# Mutating a nanobody against a Sphingomonas PepSY domain

The target is a PepSY domain-containing protein from Sphingomonas. Its binding site is a patch of β-strands and the loops beside them.

Target sequence: MNFDRAGWAAERGNYDGESRRGGMVAQLDDAGITVGAARETVRSLLGEPDSTGPAADIYFLGRSATGPSFETYRIDYDSAGKVRAARVQRS

Starting nanobody: QVQLVESGGGSVQAGGSLRLSCAASGSIFSIYTMAWFRQAPGKGREGVAVIGSSTYYADAVKGRFTISQDNAKNTLYLQMNSLKPEDTAMYYCAAADLKALGPLLLHEEFWHYWGQGTQVTVSS

Numbering is sequential along each chain. On the target, D50, S51 and T52 offer hydrogen bonds, while Y15, P54, I58, F60 and F70 offer nonpolar surface. The binder meets them with its CDR3 loop, which includes every position from 96 to 113.

All structures and outcomes here come from computation, not from experiment. Each design is built on and compared with the baseline, the best design so far.

## Design 1: D97S/L101D/P103R

What would you expect D97S/L101D/P103R to do to binding strength, if anything?

Result: It is predicted to weaken it. In the baseline, binder D97 makes a backbone hydrogen bond with target T52, L101 rests against target Y15 and D50, and P103 has no steady partner. The variant cannot be placed reliably. An aspartate at 101 may repel D50, but that mutation is not isolated.

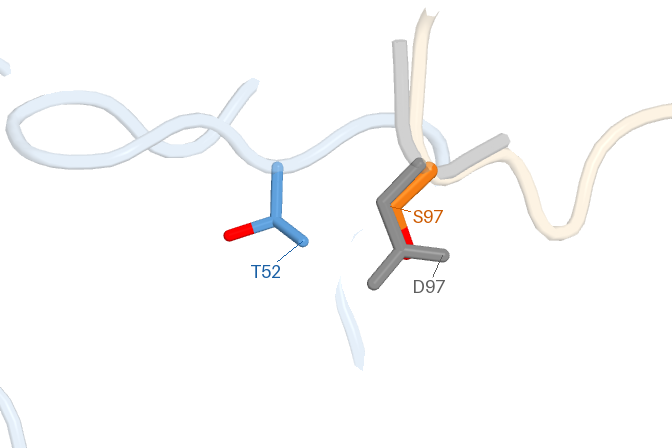
D97S beside target T52, with the old side chain gray, the new one orange and the target blue. In every panel, a dashed line is a polar contact in that particular model; the text counts only contacts that most of the models share.

## Design 2: L104Q/Y113A

After L104Q/Y113A, does the binder attach better than before?

Result: No, it is predicted to attach less well. Binder L104 lies among target Y15, F60 and F70, and Y113 covers target P54. The new contacts are uncertain, but a polar amide probably suits those aromatic rings poorly, and alanine offers proline little surface.

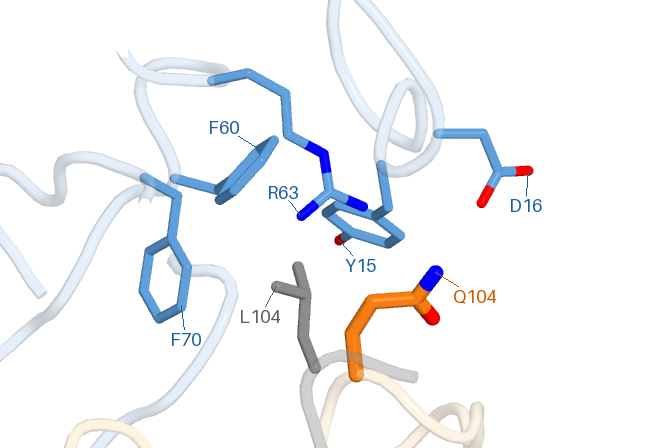
L104Q overlaid on the baseline pose, near target Y15, F60 and F70.

## Design 3: D97T/L104M

Any binding penalty from D97T/L104M?

Result: Yes, a predicted penalty, and no dependable pose emerges. Branched threonine might strain the backbone bond to target T52, or flexible methionine might fit target Y15, F60 and F70 less snugly than leucine.

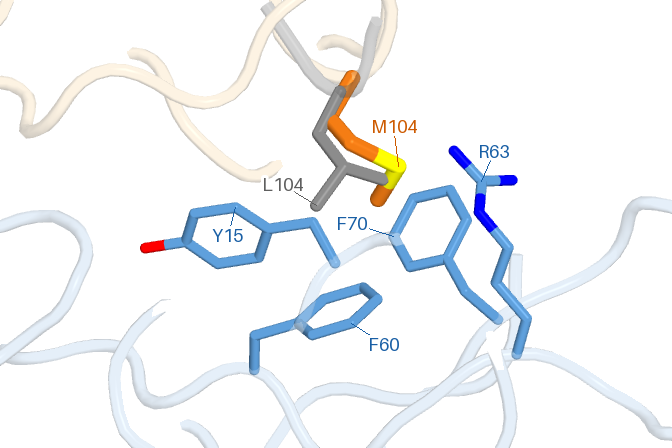
L104M near target Y15, F60 and F70.

## Design 4: A96E/D97N

Does A96E/D97N make the binder stick better?

Result: No, modelled binding is worse. Binder A96 only grazes target S51, next to the bond between D97 and target T52. The variant's placement is unresolved, though a long, charged glutamate could crowd this backbone pairing.

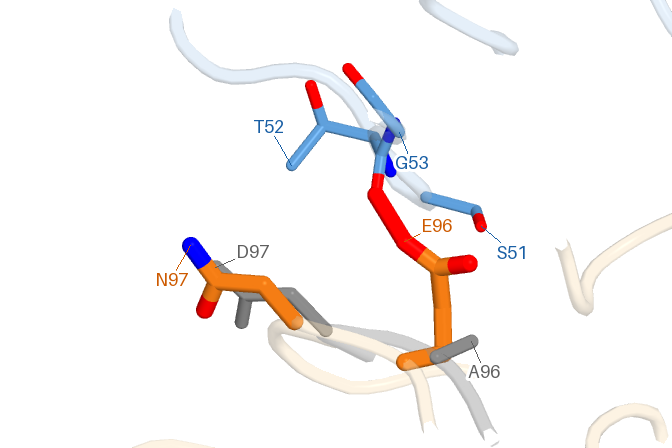
A96E/D97N beside target S51, T52 and G53.

## Design 5: Y113K

What would you expect Y113K to do to binding?

Result: It is predicted to weaken it greatly. Binder Y113 lies against target P54, and with lysine the complex has no reliable pose. Aromatic rings stack well on proline, and a flexible, charged chain probably cannot replace that flat face.

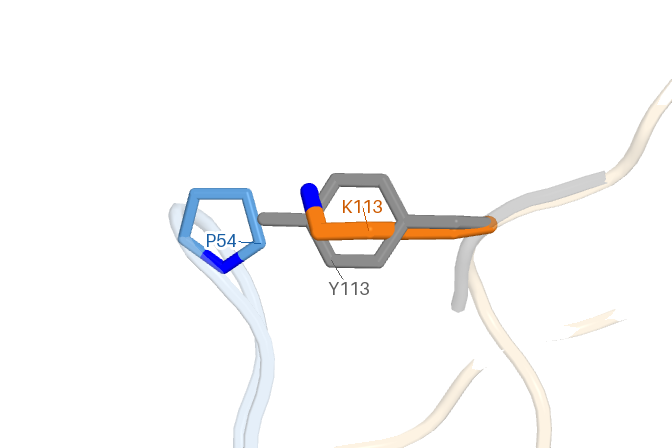
Y113K overlaid on the baseline pose, beside target P54.

## Design 6: E109Q

Could you say whether the binder attaches better after E109Q?

Result: Yes, it is predicted to attach better, and E109Q enters the baseline. Binder E109 touches target F70 and S91, while Q109 keeps only F70, so the contacts do not explain the gain. Removing a charge beside a nonpolar ring, while preserving the side chain's length, may help.

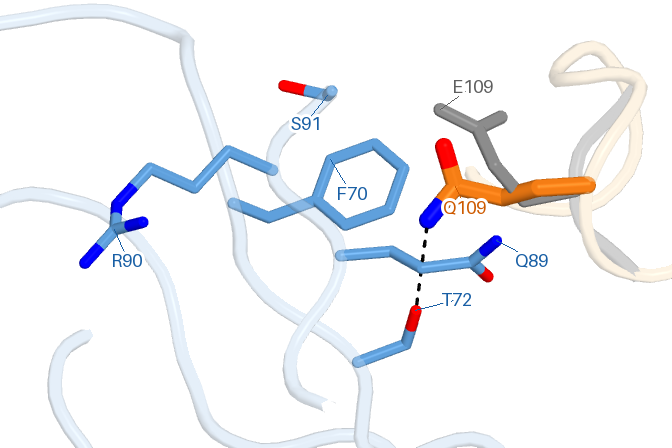
E109Q near target F70, T72 and S91.

## Design 7: L98K/L104F/F110Y

Any binding penalty from L98K/L104F/F110Y?

Result: Yes, a large predicted penalty. In the baseline, binder L98 touches target S51, L104 meets the aromatic cluster, and F110 nestles among target S51, I58, F70 and T72. The new arrangement is uncertain. Added charge at 98, bulk at 104 or a hydroxyl at 110 could each disturb the fit.

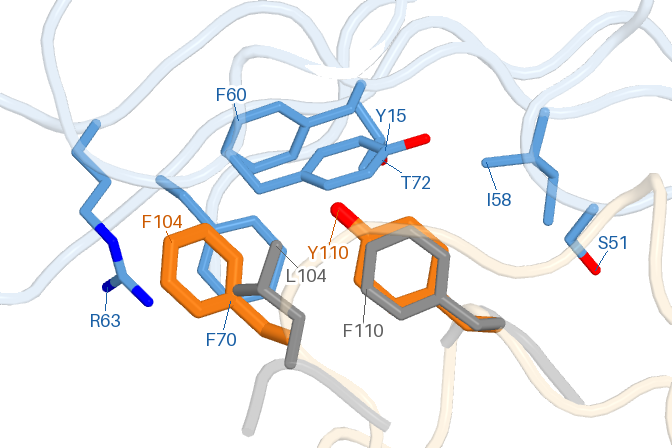
L104F/F110Y overlaid on the baseline pose, near target Y15, I58, F60 and F70.

## Design 8: K99N/L101I/F110L

In your view, does K99N/L101I/F110L make the binder stick better?

Result: No, computed binding is worse. Binder K99 bonds to target D50 backbone to backbone, and L101 touches target Y15 and D50. With no trustworthy pose for the variant, one guess is that leucine underfills the space F110 occupies by target I58 and F70.

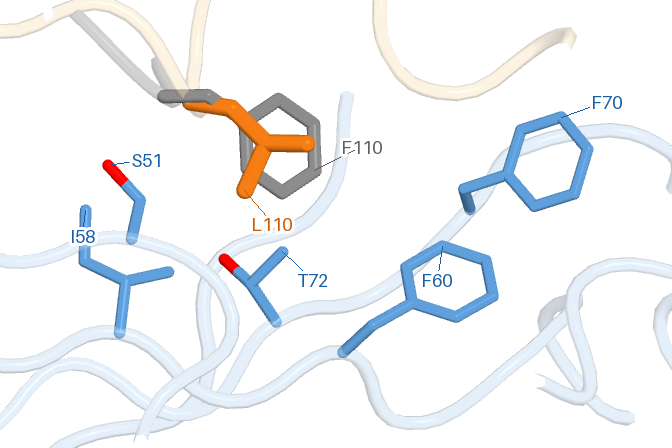
F110L near target S51, I58, F70 and T72.

## Design 9: D97G/L98I

How would you expect D97G/L98I to affect binding, if at all?

Result: It is predicted to strengthen it, and both mutations join the baseline. Binder G97 loses aspartate's packing against target T52 but keeps the backbone bond, and I98 still touches target S51. Nearby, K99 lets go of target D50, while the A100 backbone gains a hydrogen bond to target Y15. Glycine may let the loop settle differently, though neither mutation is tested alone.

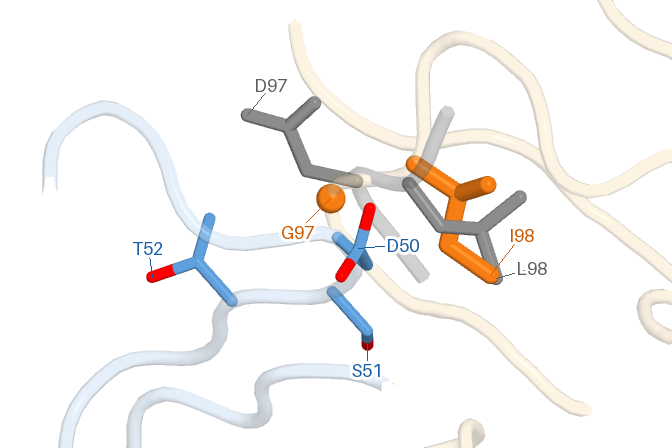
D97G/L98I beside target D50, S51 and T52.

## Design 10: L101P

After L101P, does the binder attach better than before?

Result: No, it is predicted to attach less well. Leucine reaches target Y15 and D50, whereas proline reaches only Y15. Binder K99 and A100 gain backbone bonds to D50, but A100 loses its bond to Y15 and I98 leaves target S51. The compact, rigid ring seems to shift the loop at a net cost.

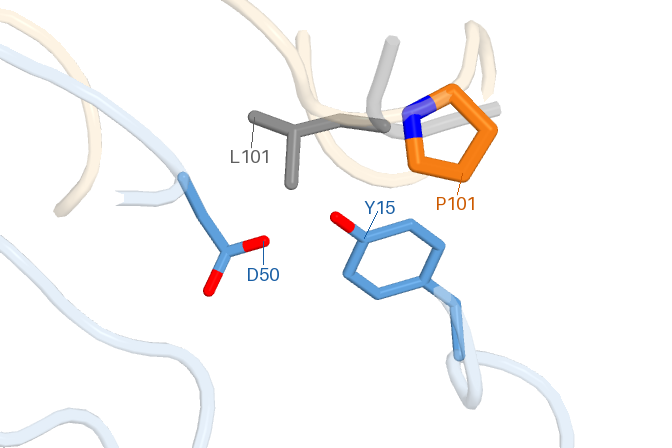
L101P beside target Y15 and D50.

## Design 11: Q109G

Any binding penalty from Q109G?

Result: Yes, a penalty is predicted. In the current baseline, binder Q109 lies against target F70 and S91 and hydrogen-bonds to target T72. Glycine merely brushes target I58, suggesting that neutrality is not enough and the side chain's reach matters.

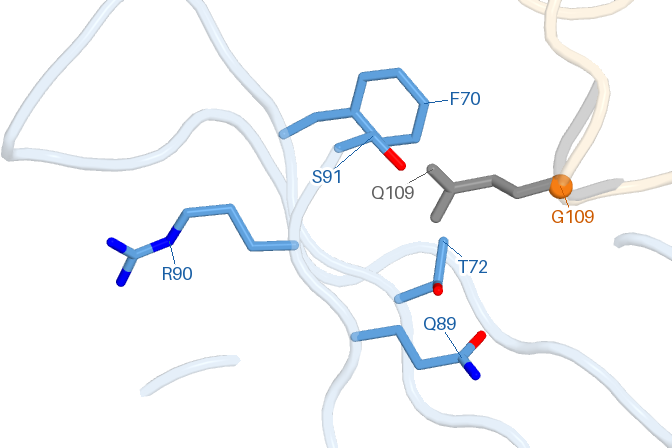
Q109G near target F70, T72 and S91.

## Design 12: A100L/Y113N

Does A100L/Y113N make the binder stick better?

Result: No, modelled binding is far worse, and the pose is unresolved. Binder A100 bonds to target Y15 through its backbone, which leucine could also do. Losing the Y113 ring from target P54 is the likelier cause, given design 5.

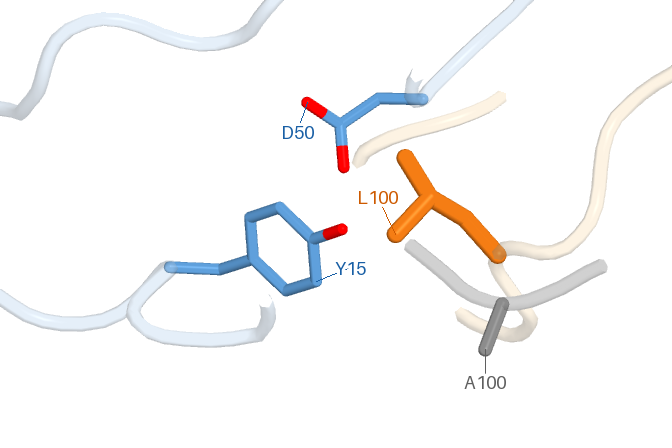
A100L beside target Y15 and D50.

## Design 13: I98F/L104I

What would you expect I98F/L104I to do to binding strength?

Result: It is predicted to weaken it sharply. Binder F98 still touches target S51, and I104 keeps target Y15 and F60 but loses F70. A100 and L101 also lose their contacts, while P103 gains Y15 and F110 gains F60. A bulkier residue at 98 or earlier branching at 104 may push the intervening loop out of place.

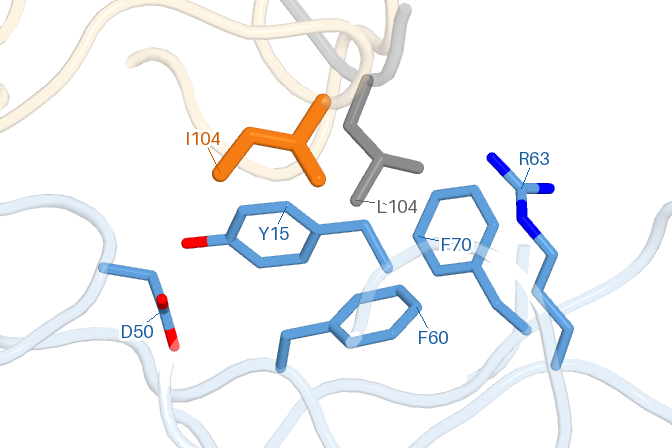
L104I near target Y15, F60 and F70.

## Design 14: A100L/L101P/E108S

Could you say whether the binder attaches better after A100L/L101P/E108S?

Result: Yes, it is predicted to attach better, and all three enter the baseline. Binder L100 trades alanine's backbone bond for packing against target Y15 and D50, P101 touches Y15, and the K99 backbone bonds to both. Leucine at 100 plausibly takes over the role of L101, which would explain why proline fares better here than alone. Position 108 has no steady contact before or after, but losing its charge could contribute.

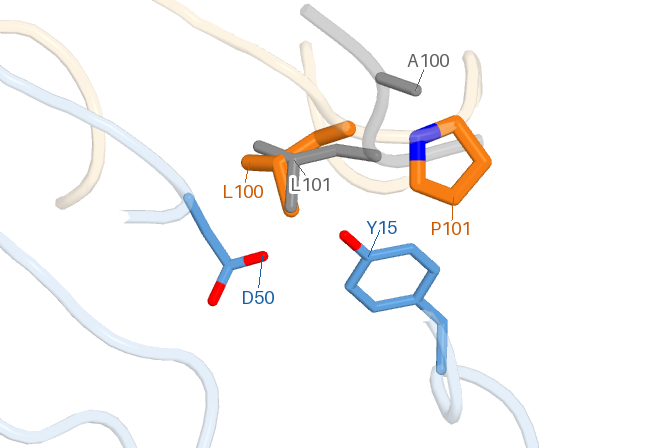
A100L/L101P beside target Y15 and D50.

## Design 15: A96G/Y113N

Any binding penalty from A96G/Y113N?

Result: Yes, a large computed penalty. Binder A96 only skims target S51 and T52, and glycine still skims T52. The bigger change is at 113, where asparagine hardly reaches target P54, so lost ring packing is the likely cause.

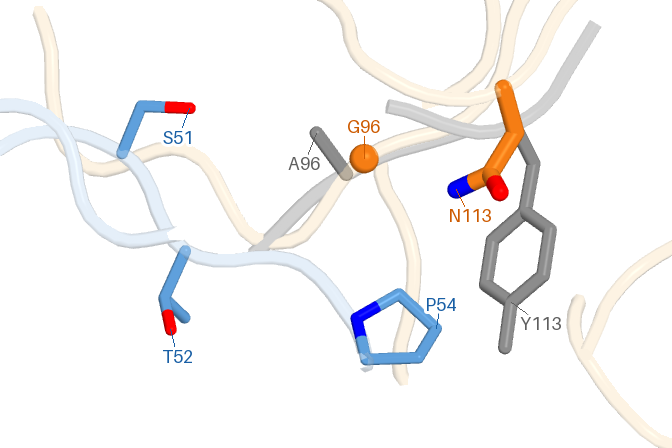
A96G/Y113N near target S51, T52 and P54.

## Design 16: S54G/A96G/Y113N

Does S54G/A96G/Y113N make the binder stick better?

Result: No, predicted binding is far worse. Binder position 54, in CDR2, has no steady contact as serine or glycine. G96 and N113 have none either, so target P54 again loses its aromatic partner.

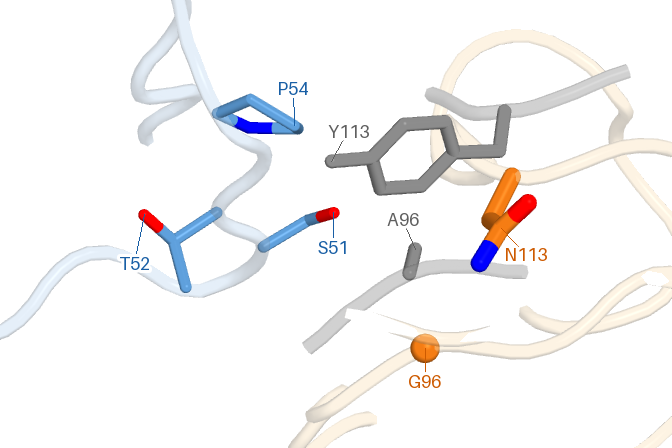
A96G/Y113N with target S51, T52 and P54.

## Design 17: Y113N

What would you expect Y113N alone to do to binding?

Result: It is predicted to weaken it greatly. Binder N113 only grazes target G53 and P54. New contacts from binder V2, Q109 and F110 to target P54, S91 and F60, respectively, do not compensate. This mutation alone could account for the losses in designs 12, 15 and 16, probably because a small amide cannot cover proline as tyrosine does.

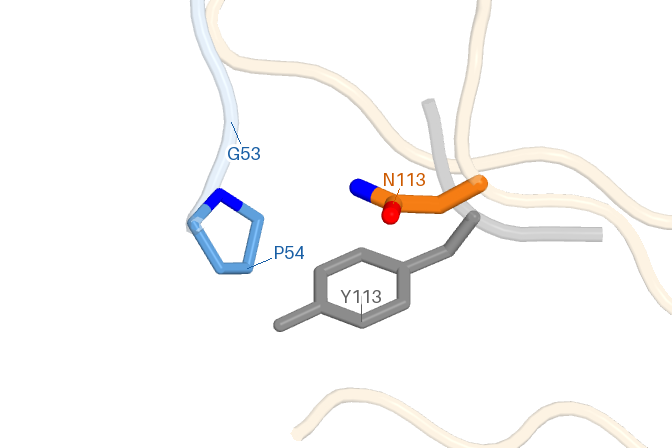
Y113N beside target G53 and P54.

## What this target wants

The overall best is design 14, which carries D97G/L98I/A100L/L101P/E108S/E109Q and is predicted to bind far better than the starting nanobody.

Final sequence: QVQLVESGGGSVQAGGSLRLSCAASGSIFSIYTMAWFRQAPGKGREGVAVIGSSTYYADAVKGRFTISQDNAKNTLYLQMNSLKPEDTAMYYCAAAGIKLPGPLLLHSQFWHYWGQGTQVTVSS

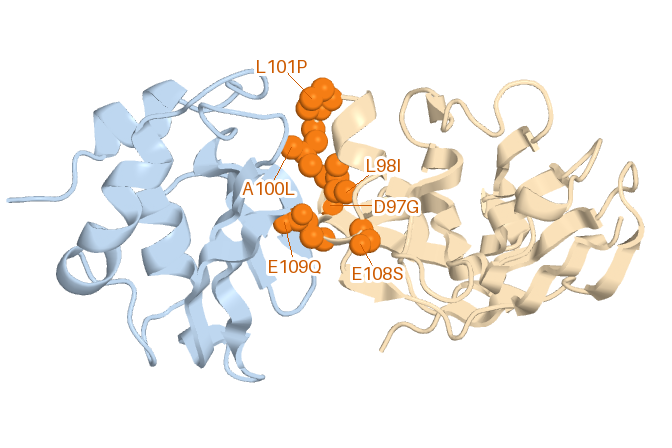
The final complex, with the target pale blue, the binder pale orange and side chains that differ from the start as orange spheres.

The predictions favor a CDR3 that pairs its backbone with target T52 and D50, through positions 97 and 99, and covers the nonpolar surface nearby. They favor glycine at 97 together with isoleucine at 98, and proline at 101 when accompanied by L100 and S108. Binder K99 also forms a salt bridge with target E48 in the final model.

The clearest preferences are for tyrosine at 113, over target P54, and a long, neutral glutamine at 109, by target F70 and T72. Binder L104 and F110 fill the hydrophobic patch and appear worth keeping, although their replacements always come with other mutations. Binder H107 touches target F70, and H112 bonds to target S51 and lies against T52, G53, A56 and I58, but neither histidine is varied.

The predictions argue against lysine or asparagine at 113, glutamate or glycine at 109, proline at 101 on its own and, less certainly, any reshaping of the side chains at 104 and 110.